User: A phenylalanine sits on a strand in the middle of this site on the molybdopterin synthase sulfur carrier subunit from Alphaproteobacteria. How does a 94-residue minibinder meet it?

Target: MNLKYFAWIAEIIDKREESLEIPSGIETIGQLIDYLSSIDEAYKKAFEKRKSIKFAVNRVLVNENELISKADEVAFFPPMTGG

Starting binder: SKKEAIGFIERKIRLVEQFLARVEASKSPMKGAMLELFSYIKGLFENPLADVKAKPDAVVEPRVPATKQAVQDMVDLMRDILKDNGINVSDLPH

Backbone model:
């Protein structure tokens, strides 16, 4: 799975993109955020106000309940206001 | 410079407007998804543009490289999406 981070999200994580093997049992964007937040403080900081972050799965804007089991790419965008 | 950053962001906003026009004219089954995502990304560019215009040079200048990179990364994503959906924009500036 390819993960892409944009703007200040990329700055906090110190990555613009990465390829990760996602553990079985992680099925939604929300669960993916929980997983990433558990493995590194940079992800935890970047996703601290996750309600403000916008997501795209395979280039379609989605919410936290979107399934990722068939996702090739997940992108994370900052909010339109307050960046 | 601050003036160069403003011009850069303004050019990219106009570029996204041209992308949106090409998507609107297309018959891609992903048309609606592209319009939504590209409109969101265009909105993201307006925040740094306003900040750069309003803030002193000393505040803005250290951030110019990161600001330009963030904008360009999103332009590059949109070009990849357009290419994957068969929408030609090779005649438009990068």
């Amino acid at each position: 799975m390819n993960l892409k981070y944009f703007a200040w999200i990329a700055e906090i994580i110190d990555k613009r993109e990465e390829s990760l093997e996602i553990p079985s049992g992680i099925e939604t964007i929300g669960q993916l955020i929980d997983y990433l937040s558990s493995i590194d403080e940079a992800y935890k900081k970047a996703f601290e106000k996750r309600k403000s972050i916008k997501f795209a799965v395979n280039r379609v804007l989605v919410n936290e309940n979107e399934l990722i089991s068939k996702a090739d790419e997940v992108a994370f965008f900052p909010p339109m206001t307050g960046g | 410079s601050k003036k160069e950053a403003i011009g850069f962001i303004e050019r990219k906003i106009r570029l996204v407007e041209q992308f949106l026009a090409r998507v609107e004219a297309s018959k891609s089954p992903m048309k609606g998804a592209m319009l939504e995502l590209f409109s969101y990304i265009k909105g993201l560019f307006e925040n740094p543009l306003a900040d750069v215009k309003a803030k002193p040079d000393a505040v803005v200048e250290p951030r110019v490289p990161a600001t330009k990179q963030a904008v360009q990364d999103m332009v590059d994503l949109m070009r990849d999406i357009l290419k994957d959906n068969g929408i030609n924009v090779s005649d438009l500036p990068h």

Model: Binder helices 2 and 3 flank that residue, Phe77, and cover the target's nearby Phe6, Leu61 and Met80. All structures and binding effects here are computed, not measured. Each candidate edits the reference, the best binder so far.

User: What does p.Ala70Gly/p.Asp80Tyr do in helix 3?

Model: It brings a large predicted loss, with no reliable pose. Ala70 rests on target Ala7, while Asp80 only grazes target Arg59. Glycine may loosen the helix, though tyrosine could also be responsible.

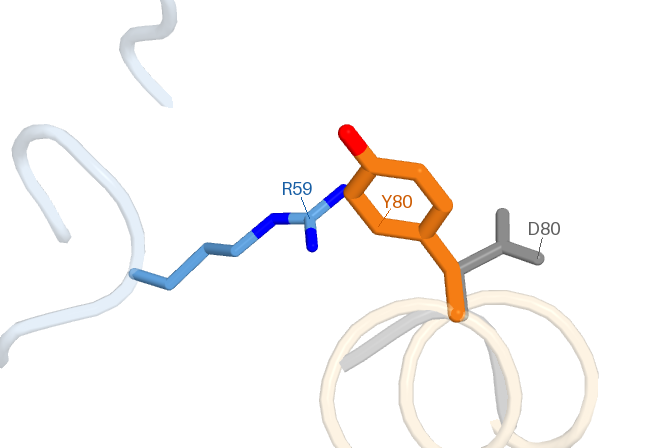
p.Asp80Tyr overlaid on the reference pose near target Arg59, with the old side chain gray, the new orange and the target blue. The close-ups each come from a single predicted structure, whose polar contacts are dashed; only those that persist from model to model count as bonds in the text.

User: And p.Arg63Tyr/p.Gln69Asp/p.Asp80Gln, in the same helix?

Model: A loss is predicted, and the placement is uncertain. Of the three original residues, only Gln69 has a firm contact, with target Arg16. Aspartate might suit that charge, but the combination does not help.

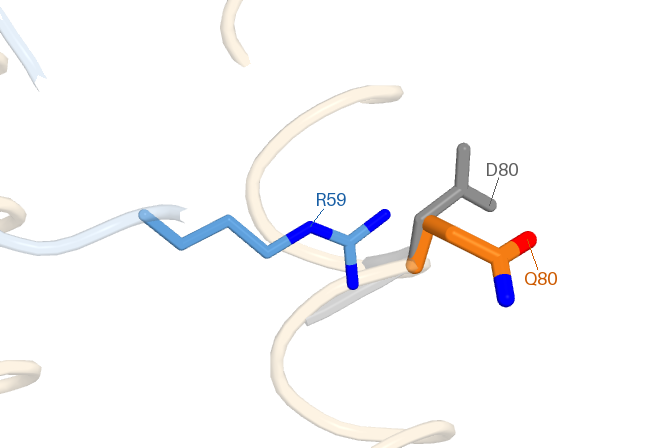
p.Asp80Gln overlaid on the reference pose beside target Arg59.

User: What about p.Tyr40Phe/p.Leu77Tyr, one edit per helix?

Model: This is a large predicted gain and becomes the reference. Phe40 keeps the target's Lys54, Leu61 and Phe77, giving up Met80 and a hydrogen bond to the Pro78 backbone. Binder Tyr77 retains leucine's contacts with target Phe6 and Phe77, reaches Lys4 and hydrogen-bonds to Glu73. Its larger ring plausibly covers the strands better, though neither edit is tested alone.

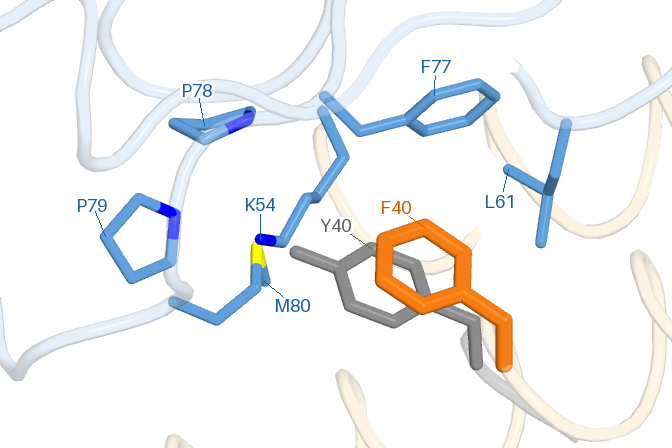
p.Tyr40Phe among target Lys54, Leu61, Phe77, Pro78 and Met80.

User: How does p.Leu37Gly/p.Asp84Glu compare?

Model: The predicted loss is large, and no pose is dependable. Glycine removes the helix 2 side chain lying across the target's Arg59, Leu61 and Phe77. Glutamate keeps the charge but may misalign Asp84's salt bridge to Arg59.

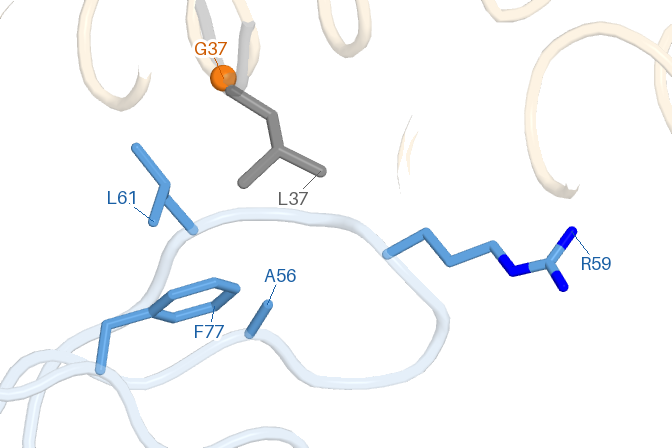
p.Leu37Gly overlaid on the reference pose near target Arg59, Leu61 and Phe77.

User: What follows from p.Asp51Ser/p.Asp73Asn/p.Asp80Tyr?

Model: A large predicted loss, without a settled pose. Asp51 and Asp80 are marginal, but Asp73 lies against target Phe6 and pairs with Arg16. Neutral asparagine cannot form that salt bridge, which may contribute.

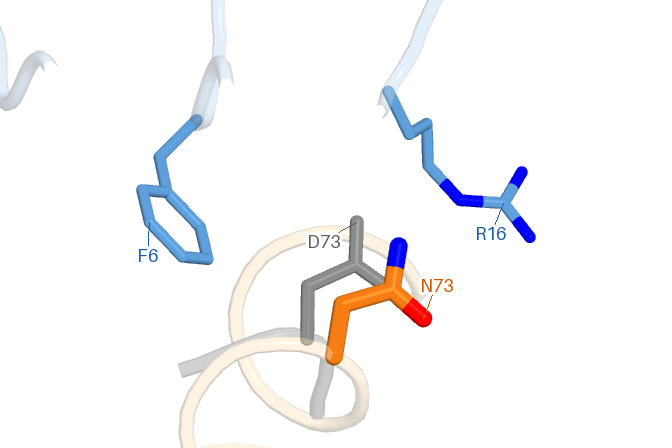
p.Asp73Asn overlaid on the reference pose beside target Phe6 and Arg16.

User: And p.Phe40Tyr/p.Leu44Met, in helix 2?

Model: The prediction is essentially unchanged, so the reference stays. Tyr40 hydrogen-bonds to the target backbone at Pro78 and Met80, and Met44 adds Pro78 to leucine's Phe77 and Met80 contacts. The extra contacts bring no clear benefit.

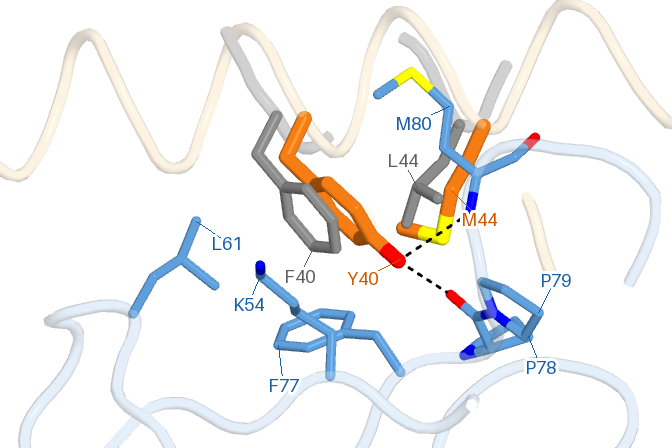
p.Phe40Tyr/p.Leu44Met near target Leu61, Phe77, Pro78 and Met80.

User: How does p.Arg63Tyr/p.Asp80Asn fare?

Model: It gives a predicted loss. In the current reference, Arg63 forms a salt bridge with target Glu11, whereas tyrosine finds no stable partner. Position 80 still only brushes target Arg59, so the missing charge pair is the likelier cause.

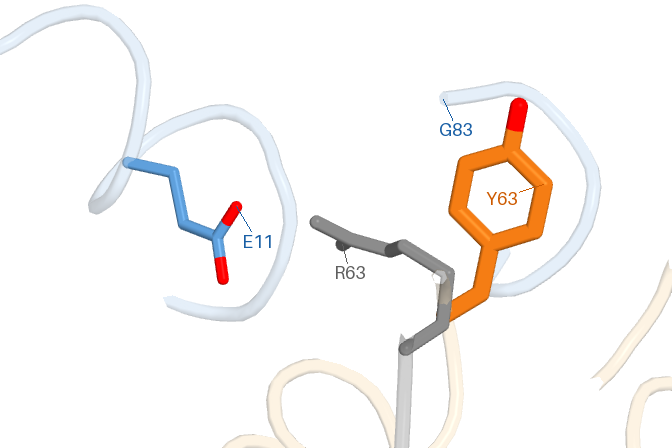
p.Arg63Tyr with target Glu11 and Gly83.

User: What about p.Arg63Ala/p.Met74Glu?

Model: A large loss is predicted. Alanine forfeits the bridge to target Glu11. Met74 spans the target's Phe6, Phe77 and Met80, but glutamate keeps only Phe6, and its charge probably suits this greasy patch poorly.

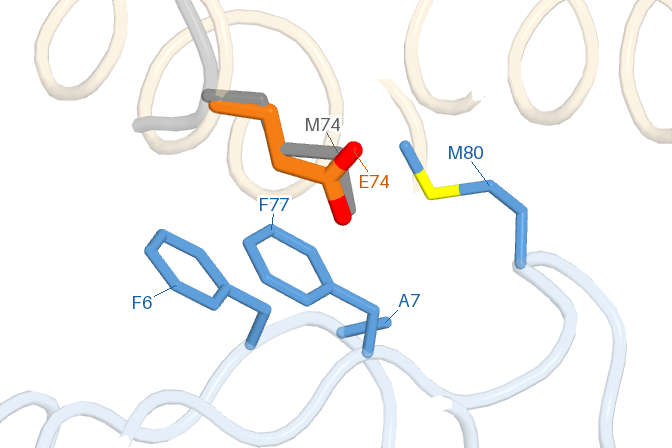
p.Met74Glu near target Phe6, Phe77 and Met80.

User: And p.Leu37Tyr/p.Ile41Val/p.Leu44Val, along helix 2?

Model: These yield a large predicted loss and no trustworthy pose. All three original residues touch target Phe77. The shorter valines may leave gaps, while tyrosine may crowd its neighbors.

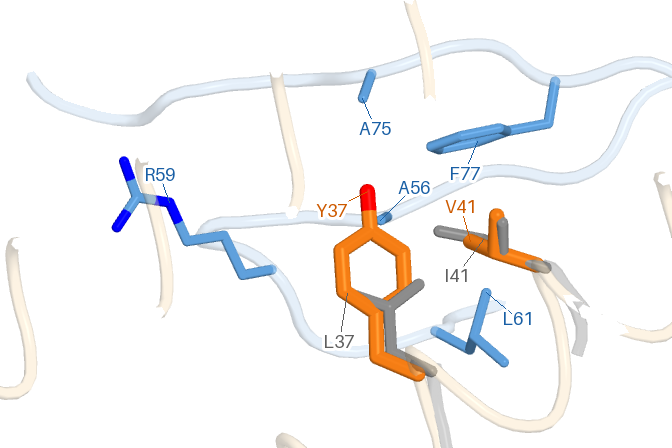
p.Leu37Tyr/p.Ile41Val near target Arg59, Leu61 and Phe77.

User: What does p.Leu37Ala/p.Ile81Tyr do?

Model: The outcome is a large predicted loss, with the binder's position unresolved. Both original side chains lean on target Arg59. Alanine probably covers too little, and tyrosine may fit poorly in isoleucine's place.

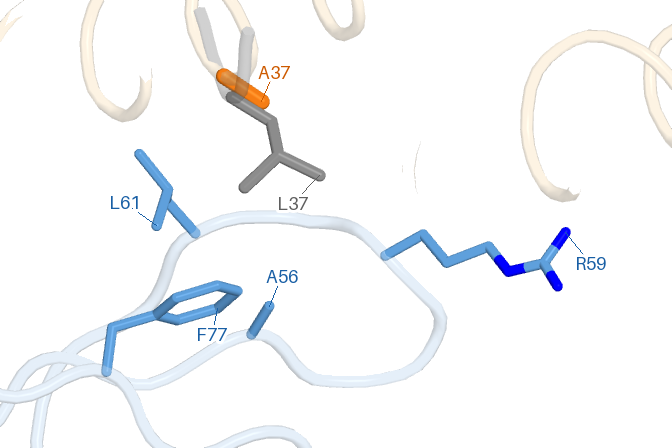
p.Leu37Ala overlaid on the reference pose near target Arg59, Leu61 and Phe77.

User: How about p.Leu44Phe/p.Arg63Leu?

Model: That pair produces a predicted loss. Phe44 keeps target Met80 and reaches Ala7 and Pro78, but leaves Phe77. Leu63 cannot pair with target Glu11. Either change could be costly.

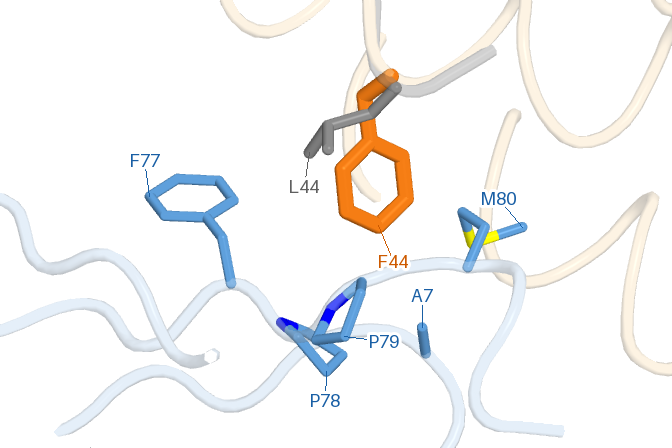
p.Leu44Phe among target Ala7, Phe77, Pro78 and Met80.

User: And p.Glu36Asp/p.Leu37Met/p.Ile41Tyr?

Model: The model predicts a large loss and offers no convincing pose. Glu36 and Leu37 meet target Leu61, and Leu37 and Ile41 meet Phe77. Reshaping all three may spoil a close fit.

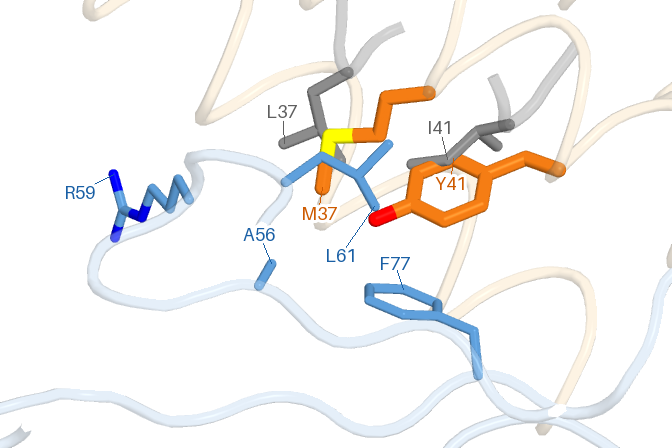
p.Leu37Met/p.Ile41Tyr near target Arg59, Leu61 and Phe77.

User: What comes of p.Met30Arg/p.Pro48Leu/p.Ala70Asn?

Model: A predicted gain, making this the new reference. Asn70 keeps target Ala7 and adds a hydrogen bond to Glu11. Leu48 touches target Met80 as proline does, perhaps with a steadier helix, and binder Phe45 joins it there. In the loop, Arg30 loses methionine's faint contact with target Val60. No edit can be credited alone.

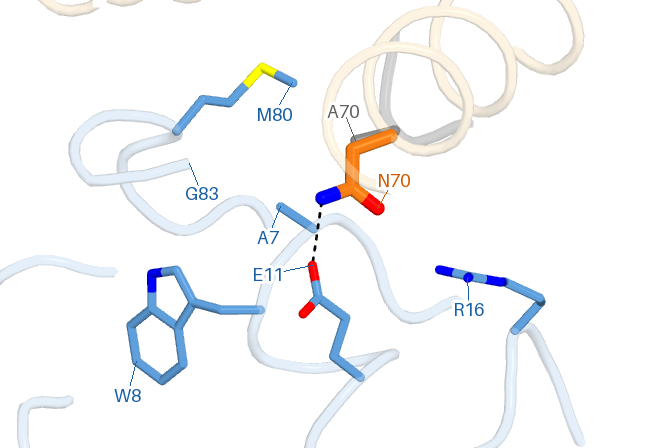
p.Ala70Asn near target Ala7, Glu11 and Arg16.

User: How does p.Leu44Met/p.Gln69Phe/p.Tyr77Ala compare?

Model: It shows a large predicted loss, with no clear pose. Met44 is tolerated in an earlier candidate, and Gln69 now only skims target Arg16. Suspicion therefore falls on removing the binder's Tyr77 ring, which covers the target's Lys4, Phe6, Arg59 and Phe77.

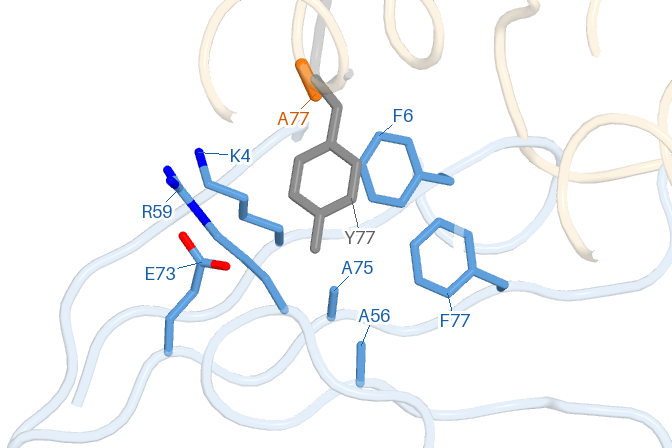
p.Tyr77Ala overlaid on the reference pose near target Lys4, Phe6, Arg59 and Phe77.

User: And p.Arg63Asn/p.Asn70Leu?

Model: The predicted loss is large, and the pose shifts. Leu70 still touches target Ala7, but both the salt bridge and the hydrogen bond to Glu11 disappear. That carboxylate seems to need polar partners that can reach it.

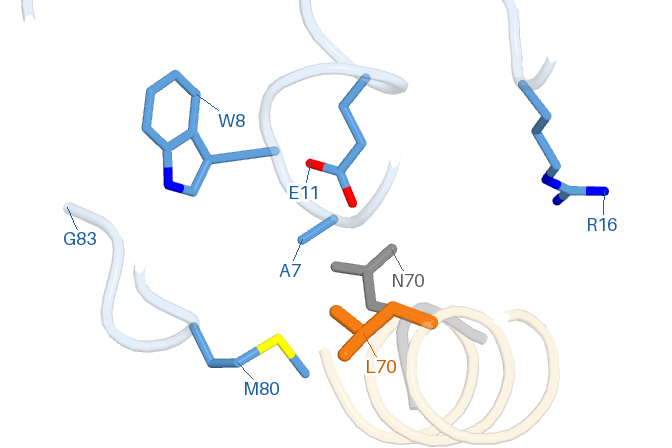
p.Asn70Leu near target Ala7, Glu11 and Arg16.

User: What about p.Leu48Met/p.Asp51Arg/p.Val71Met?

Model: There is no appreciable predicted change, and the reference stands. Positions 48 and 51 trade the target's Met80 and Thr81 for glancing contacts with Ala7 and Gly83, while Met71 has no lasting contact. Binder Phe45 and Met74 also leave Met80, but Phe40 and Asn47 engage it, perhaps compensating.

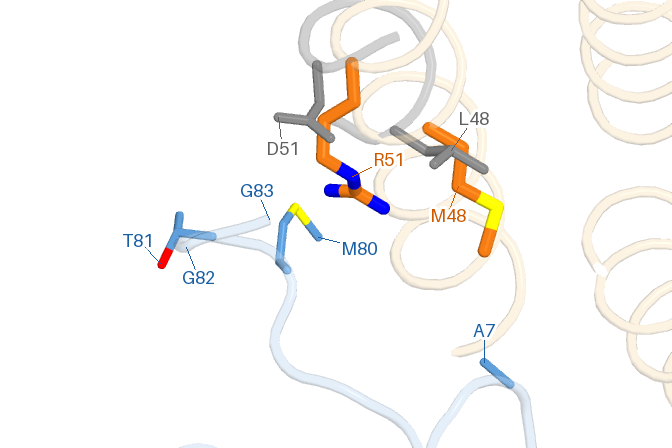
p.Asp51Arg/p.Leu48Met near target Ala7, Met80, Thr81 and Gly83.

User: Which design is best overall?

Model: The one carrying p.Met30Arg/p.Tyr40Phe/p.Pro48Leu/p.Ala70Asn/p.Leu77Tyr, a large predicted gain over the start with a confidently modelled interface.

Final binder: SKKEAIGFIERKIRLVEQFLARVEASKSPRKGAMLELFSFIKGLFENLLADVKAKPDAVVEPRVPATKQNVQDMVDYMRDILKDNGINVSDLPH

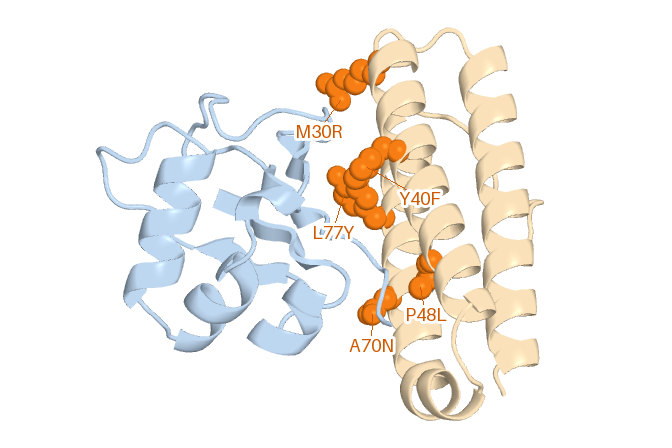
The final complex, with the target pale blue, the binder pale orange and side chains differing from the start as orange spheres.

User: What does this target want from a binder?

Model: The predictions favor a hydrophobic center over the target's Phe6, Leu61, Phe77 and Met80. The binder supplies Leu37, Ile41, Met74, leucine or methionine at 44, phenylalanine or tyrosine at 40, and Tyr77 across the strands, with Ile81 against target Arg59.

Around that center, they favor complementary polar groups: Arg63 and Asn70 for target Glu11, Asp73 for Arg16, and Asp84 for Arg59.

Although these lessons come from combined edits, the predictions argue against replacing Leu37, shrinking Tyr77, putting a charge at 74 or removing the partners of target Glu11.